Nanobody variants against an Arthrobacter ABM domain-containing protein

The surface this nanobody covers on its target, an ABM domain-containing protein from Arthrobacter, consists of a helical stretch, the strand that follows it and a few loop residues. It mixes hydrophobic side chains with polar and charged ones. All structures and binding changes here come from a computational assessment of predicted interfaces, and none is measured.

Target sequence: MRSSCWSDVPLPRKKPKLILEHATLTIRPDGHEAFLAAFPQIRAHLVASRGCRSVDLYPSVDREDVYLLRVAWDTLEDHTEVFPGSEHGRAVLAELQDHVQSLDIVHFGGVPVSTSA

Starting nanobody: EVQLVESGGGVVQPGGSLRLSCAASGFTLGNYNMYWYRQAAGIERELIASIYVNGRTLYVDSVKGRFTISRDNSENTMYLQMNSLRAEDTGLYYCAKANPFGSGNWDKLDGNPDVWGQGTLVTVSS

Predicted complex (target, then binder):
Amino acid sequence: MRSSCWSDVPLPRKKPKLILEHATLTIRPDGHEAFLAAFPQIRAHLVASRGCRSVDLYPSVDREDVYLLRVAWDTLEDHTEVFPGSEHGRAVLAELQDHVQSLDIVHFGGVPVSTSA
Amino acid sequence: EVQLVESGGGVVQPGGSLRLSCAASGFTLGNYNMYWYRQAAGIERELIASIYVNGRTLYVDSVKGRFTISRDNSENTMYLQMNSLRAEDTGLYYCAKANPFGSGNWDKLDGNPDVWGQGTLVTVSS
């Protein structure tokens, strides 16, 4: 499943670097359906957030109640500093609180290492 | 400037009660998950109570039923009501705010605190 915050607009050339948020969500054992039902609201808030470029949710093929939420941001600070203080960040946290047992977040740069020559 | 200031600590006999306050400034307390931690001498600081943005609360087993976390958003203040106090409750009590979207693991969405108060001392003397 893939969605984009900016699906109809090309990425700005002045910001060639993305920050990729990889959030591994472990859903409460009885919360799978409720989480998927709540995800459209979570996605809407992320899409509306400053600096968000795309939002994708992938189910794990190995672990039944685990998902990868992958979010592309213009900057690290857009996710880690601006988003938490916003109405959108508050709403996302409020929704996650009811469904998620744990959350592991790692941020990556958007430039692949293997392509340098 | 983001600050948390605890107050309400003191000396109390076993079985007594105290109410701690945590006043927040520089941010809206109700927009964040908020926490009480305590630290007894010689051991690591431990999470004891949480209040989440959606209003849900969690407690560790050792304080469940005796302590109550709450907040008053109009006063931008969080509280910890401590009843039936025991000698093992002695320690420094800290309030904390977490950044829920920083890197790291969020067991039960508790996150890693990024702002701490300076602590208020609770002494339960026999």

Residues are numbered sequentially along each chain, without an antibody numbering scheme. Each mutant is made from the incumbent, the best design so far, and compared with it.

Problem: How does N33D, in the binder's CDR1, affect the starting design?

Solution: The mutant ranks worse and is dropped. Binder Asn33 hydrogen-bonds to target Gln97. Aspartate adds a charge and cannot donate a hydrogen bond, but the mutant cannot be placed reliably on the target, so the cause is uncertain.

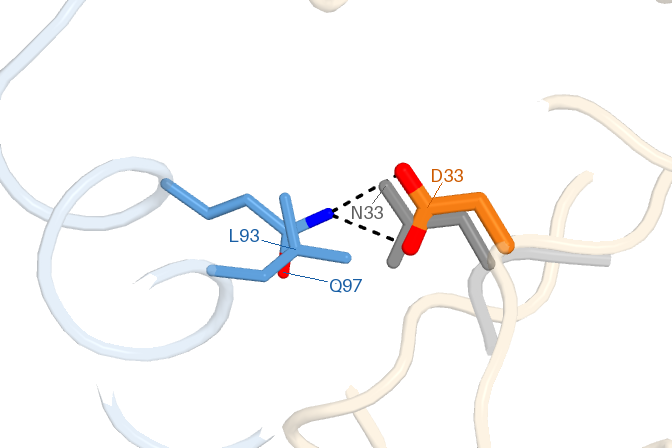
N33D beside target Leu93 and Gln97, with the old side chain gray, the new one orange and target residues blue. Only one of the repeated predictions is pictured each time, with dashes for its possible hydrogen bonds; some don't hold up in repeat predictions, and the text doesn't count them.

Problem: What follows from combining Y32H in CDR1, R56N in CDR2 and L109V in CDR3?

Solution: The modelled interaction gets weaker, and the incumbent stays. Binder Tyr32 rests against target Pro84, binder Arg56 lies near the like-charged target Arg28, and binder Leu109 has no lasting contact. Removing a repulsion might help, but without a trustworthy mutant structure or single swaps, the effects cannot be separated.

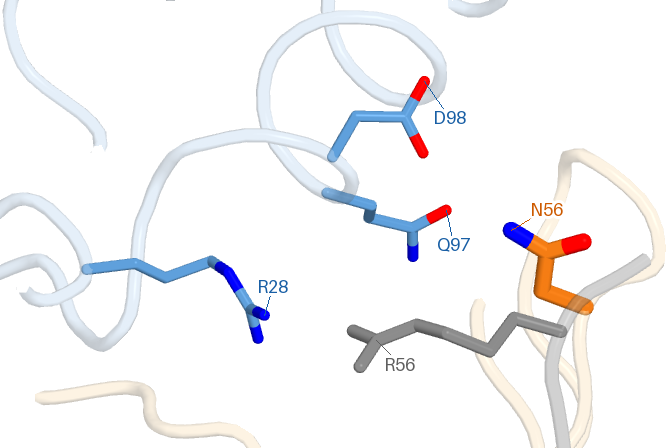
R56N with target Arg28, Gln97 and Asp98.

Problem: How does the CDR3 swap S103E fare?

Solution: It is predicted to impair binding and is set aside. Binder Ser103 hydrogen-bonds to target His107. The longer, charged glutamate may not fit where a small hydroxyl does, though its placement is too uncertain to tell.

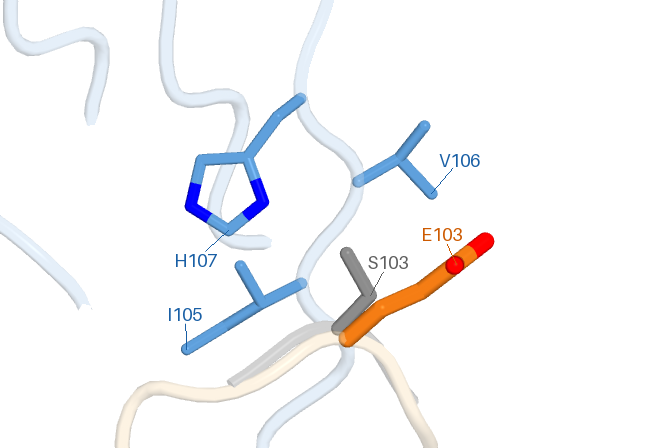
S103E with target Ile105, Val106 and His107.

Problem: What does Y32K do in CDR1?

Solution: The ranking is essentially unchanged, so binder Tyr32 stays. Lysine gives up the ring's contact with target Pro84, and the binder settles differently. Its Pro100 reaches Pro84 and its Ser103 bonds to target Asp104 and the Ile105 backbone, while CDR2 loses contacts with target Ala94, Gln97 and Asp98. These changes may roughly cancel.

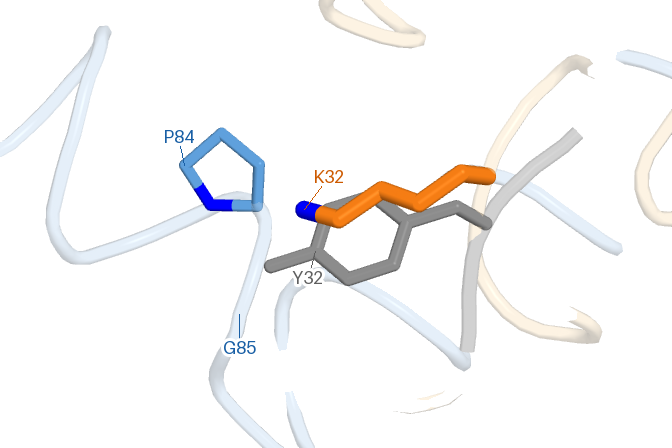
Y32K near target Pro84 and Gly85.

Problem: Where does Y52V, in CDR2, rank?

Solution: It ranks better and becomes the incumbent. Binder Tyr52 lies against target Gln97, which the smaller valine only grazes. The binder repositions, bringing its Pro100 onto target Pro84 and bonding its Ser103 to target Asp104 and Ile105, while its Asn54 lets go of target Ala94 and Asp98. Less bulk may suit this arrangement, but Y32K makes similar trades without a predicted gain, so the contacts are an incomplete explanation.

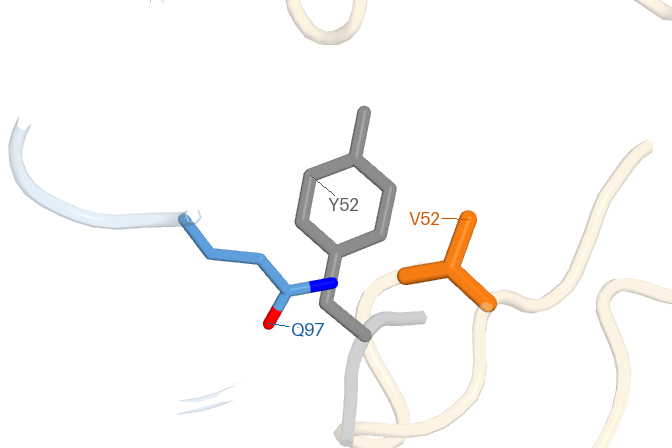
Y52V beside target Gln97.

Problem: With binder Val52 in place, what is the effect of N33D?

Solution: The predicted gain is large, and the swap is kept. In this incumbent, binder Asn33 has no stable partner, whereas Asp33 hydrogen-bonds to target Gln97. Binder Val52 also closes against Gln97, and binder Val53 bonds to it through its backbone and meets target Ala94, although some CDR3 contacts lapse. The carboxylate plausibly helps organize this cluster. The same swap ranks worse in the starting design, so its value depends on its neighbor at position 52.

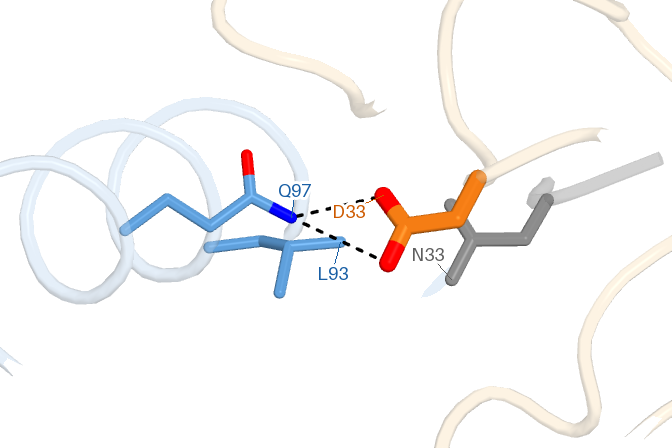
N33D with target Leu93 and Gln97.

Problem: What happens with D107S in CDR3?

Solution: The modelled interaction gets much weaker, so binder Asp107 remains. It forms a salt bridge with target Arg28 and touches target Gln101, and serine holds neither. The binder also moves, losing CDR2 contacts with target Ala94 and Gln97, which suggests that the charge pair anchors its orientation.

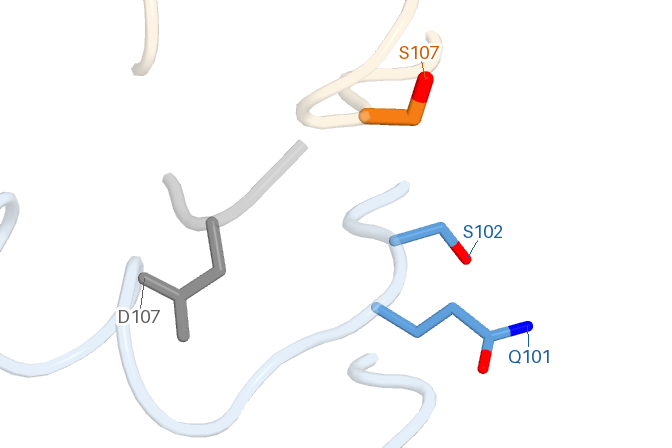
D107S with target Gln101 and Ser102, the old binder superimposed on the new pose.

Problem: How does W106F, in CDR3, compare with the incumbent?

Solution: It ranks far worse and is not adopted here. Both rings nestle among target Leu93, Leu96, Gln97, Val100 and Leu103, and the backbone bond to target Gln101 persists. Elsewhere, binder Asn31 loses its hydrogen bond to target Arg90, and binder Asp107 loses packing against target Arg28 and Gln101. The ring's own contacts do not explain so large a drop.

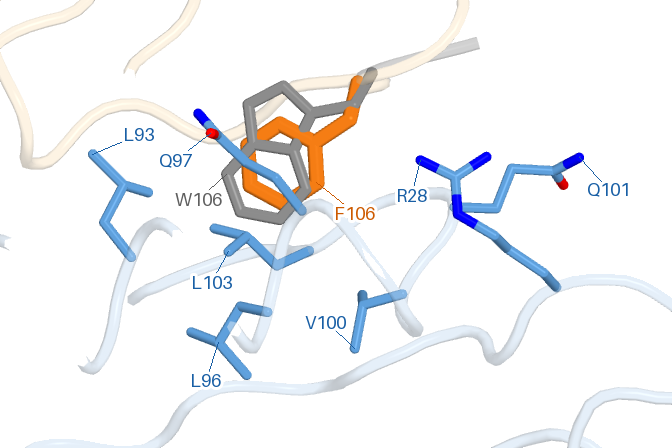
W106F among target Arg28, Leu93, Leu96, Gln97, Val100, Gln101 and Leu103.

Problem: What comes of the CDR3 swap G102T?

Solution: It is predicted to improve binding and is carried forward. Glycine just brushes target Leu103, and threonine adds only a light touch on target Ile105. Next door, however, binder Phe101 leaves target Thr80 and His107 for Phe83, Gly89 and Leu93. The branched threonine may restrict the loop and steer that ring toward a more hydrophobic patch.

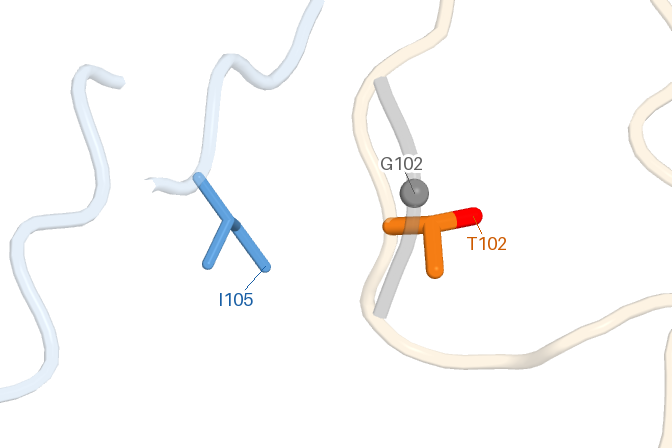
G102T beside target Ile105.

Problem: How does the design respond to F101Y in CDR3?

Solution: Predicted binding is about level, and the incumbent stands. Binder Phe101 contacts target Phe83, Pro84, Gly89, Val92 and Leu93, while tyrosine lies against target Thr80 and Pro84. Its hydroxyl may favor this more polar spot, which apparently serves about as well.

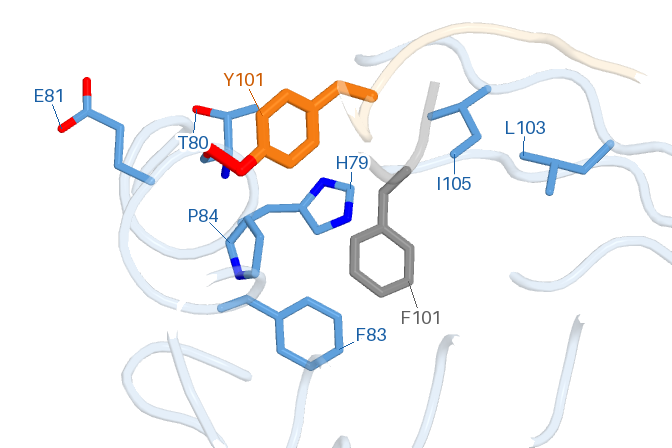
F101Y with target His79, Thr80, Glu81, Phe83 and Pro84.

Problem: What results from N31Y in CDR1, V52R in CDR2 and W106F in CDR3 together?

Solution: The modelled interaction gets stronger, and all three enter the incumbent. Binder Tyr31 keeps asparagine's contact with target Arg90 and extends over Gly85 and Ser86. Binder Arg52 lies against target Gln97 as valine does, and binder Phe106 retains tryptophan's partners, though neighboring Asp107 again loses packing. Since W106F alone ranks far worse in an earlier background, the accompanying swaps or Thr102 may compensate, but no single swap can be credited.

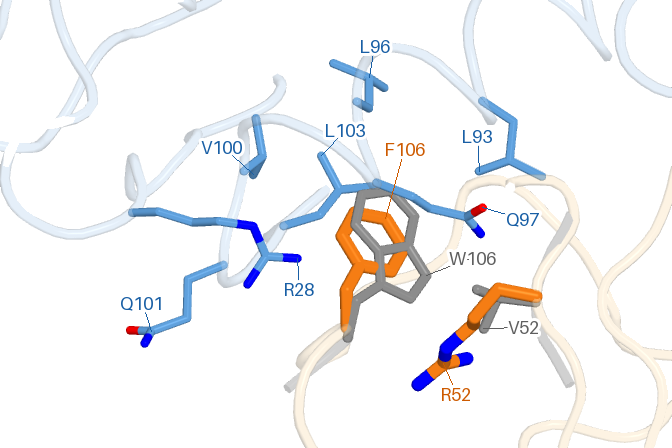
W106F and V52R with target residues including Leu93, Leu96, Gln97, Val100 and Leu103.

Problem: What does D33N do to this incumbent's CDR1?

Solution: It brings a predicted loss, so binder Asp33 stays. Asparagine still hydrogen-bonds to target Gln97, but binder Arg52 no longer rests on that residue. In this background, the negative charge may help position the arginine.

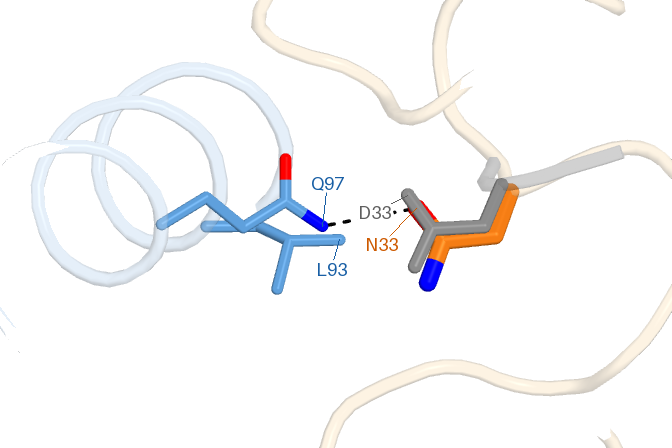
D33N beside target Leu93 and Gln97.

Problem: How does N54L, in CDR2, turn out?

Solution: It is predicted to impair binding severely and is discarded. Binder Asn54 touches target Ala94 and Gln97, bonds to Gln97 through its backbone and hydrogen-bonds to target Asp98. Leucine keeps the packing but neither bond, and binder Asp33 and Arg52 also release Gln97. A nonpolar side chain seems to unsettle this polar network, despite new contacts elsewhere.

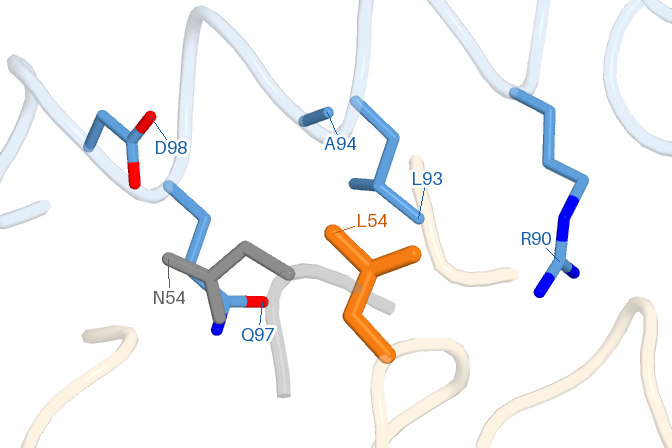
N54L with target Arg90, Leu93, Ala94, Gln97 and Asp98.

Problem: Where does the CDR3 mutant N105P rank?

Solution: It ranks worse, leaving the incumbent in place. Binder Asn105 lies along target Gln101 and Ser102, which proline hardly reaches, and binder Phe101 slips from target Phe83, Gly89 and Leu93 toward Thr80. Proline's constrained backbone may distort the loop where it pairs with the target strand.

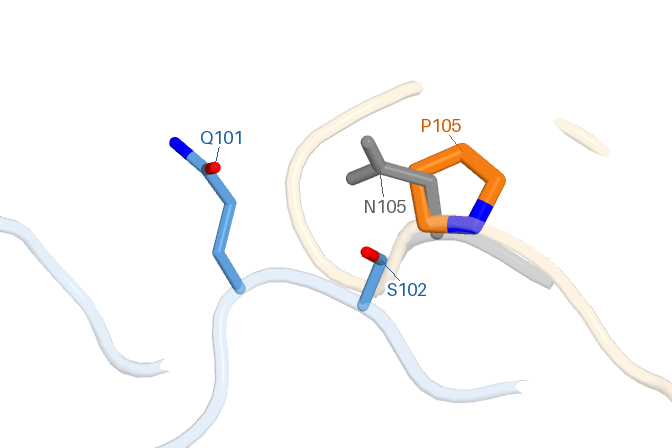
N105P beside target Gln101 and Ser102.

Problem: What is the joint effect of Y31N, R52L and T102G, one in each CDR?

Solution: The result is a predicted loss, and none is kept. Binder Asn31 touches target Arg90 and bonds to the Gly85 backbone, but lacks tyrosine's reach to Ser86. Binder Leu52 still meets target Gln97, and binder Gly102 skims the same strand residues as threonine. Binder Phe101 leaves target Phe83, Gly89 and Leu93, which fits the proposed role of Thr102 without isolating it.

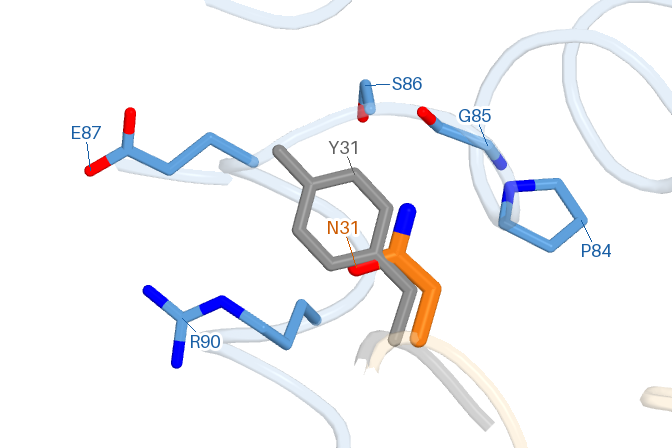
Y31N with target Pro84, Gly85, Ser86, Glu87 and Arg90.

Problem: How do Y32W, N54Y and F101L, again one in each CDR, fare together?

Solution: The mutant ranks far worse, and the incumbent holds. Binder Trp32 abandons target Pro84 for faint contact with Thr80 and Glu81. Binder Tyr54 lies on the helix without asparagine's bonds to target Gln97 and Asp98, and binder Leu101 keeps only target Pro84 and Leu93. Binder Asp33 and Arg52 lose Gln97, as with N54L, so position 54 is a plausible but unproven culprit.

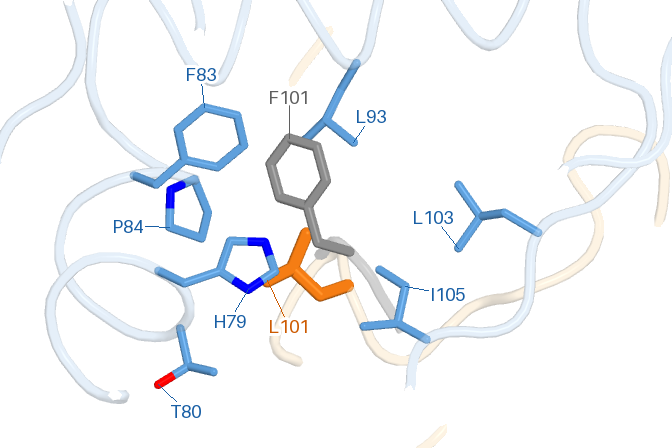
F101L with target residues including Phe83, Pro84 and Leu93.

The best design overall carries N31Y, N33D, Y52R, G102T and W106F, and ranks far better than the start.

Its sequence: EVQLVESGGGVVQPGGSLRLSCAASGFTLGYYDMYWYRQAAGIERELIASIRVNGRTLYVDSVKGRFTISRDNSENTMYLQMNSLRAEDTGLYYCAKANPFTSGNFDKLDGNPDVWGQGTLVTVSS

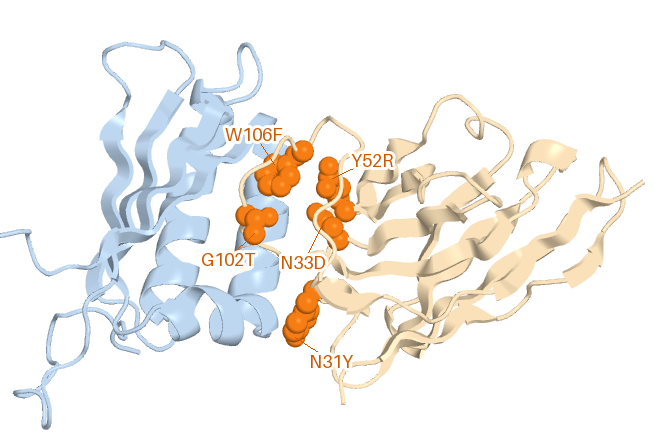
The final complex, with the target pale blue, the binder pale orange and side chains that differ from the start as orange spheres.

The predictions favor a polar network around target Gln97 and Asp98. In the confidently modelled final interface, it uses binder Asp33, the Val53 backbone and Asn54, with Arg52 alongside. Aspartate is favored at 33 with valine or arginine at 52, but not with tyrosine. Binder Asp107 supplies a negative charge for target Arg28.

They also favor aromatic rings over the helical surface: binder Tyr31 near target Gly85 and Arg90, phenylalanine or tyrosine at 101 near target Pro84, and a ring at 106 among target Leu93, Leu96 and Leu103. Phenylalanine at 106 succeeds only in combination with other swaps. Threonine is preferred to glycine at binder position 102, ahead of the stretch where Gly104 and Phe106 form backbone bonds with the target strand.

The modelled results argue against leucine, and possibly other bulky residues, at binder position 54, proline at 105 and removal of the charge at 107. Less certainly, they also disfavor glutamate in place of the small, polar Ser103.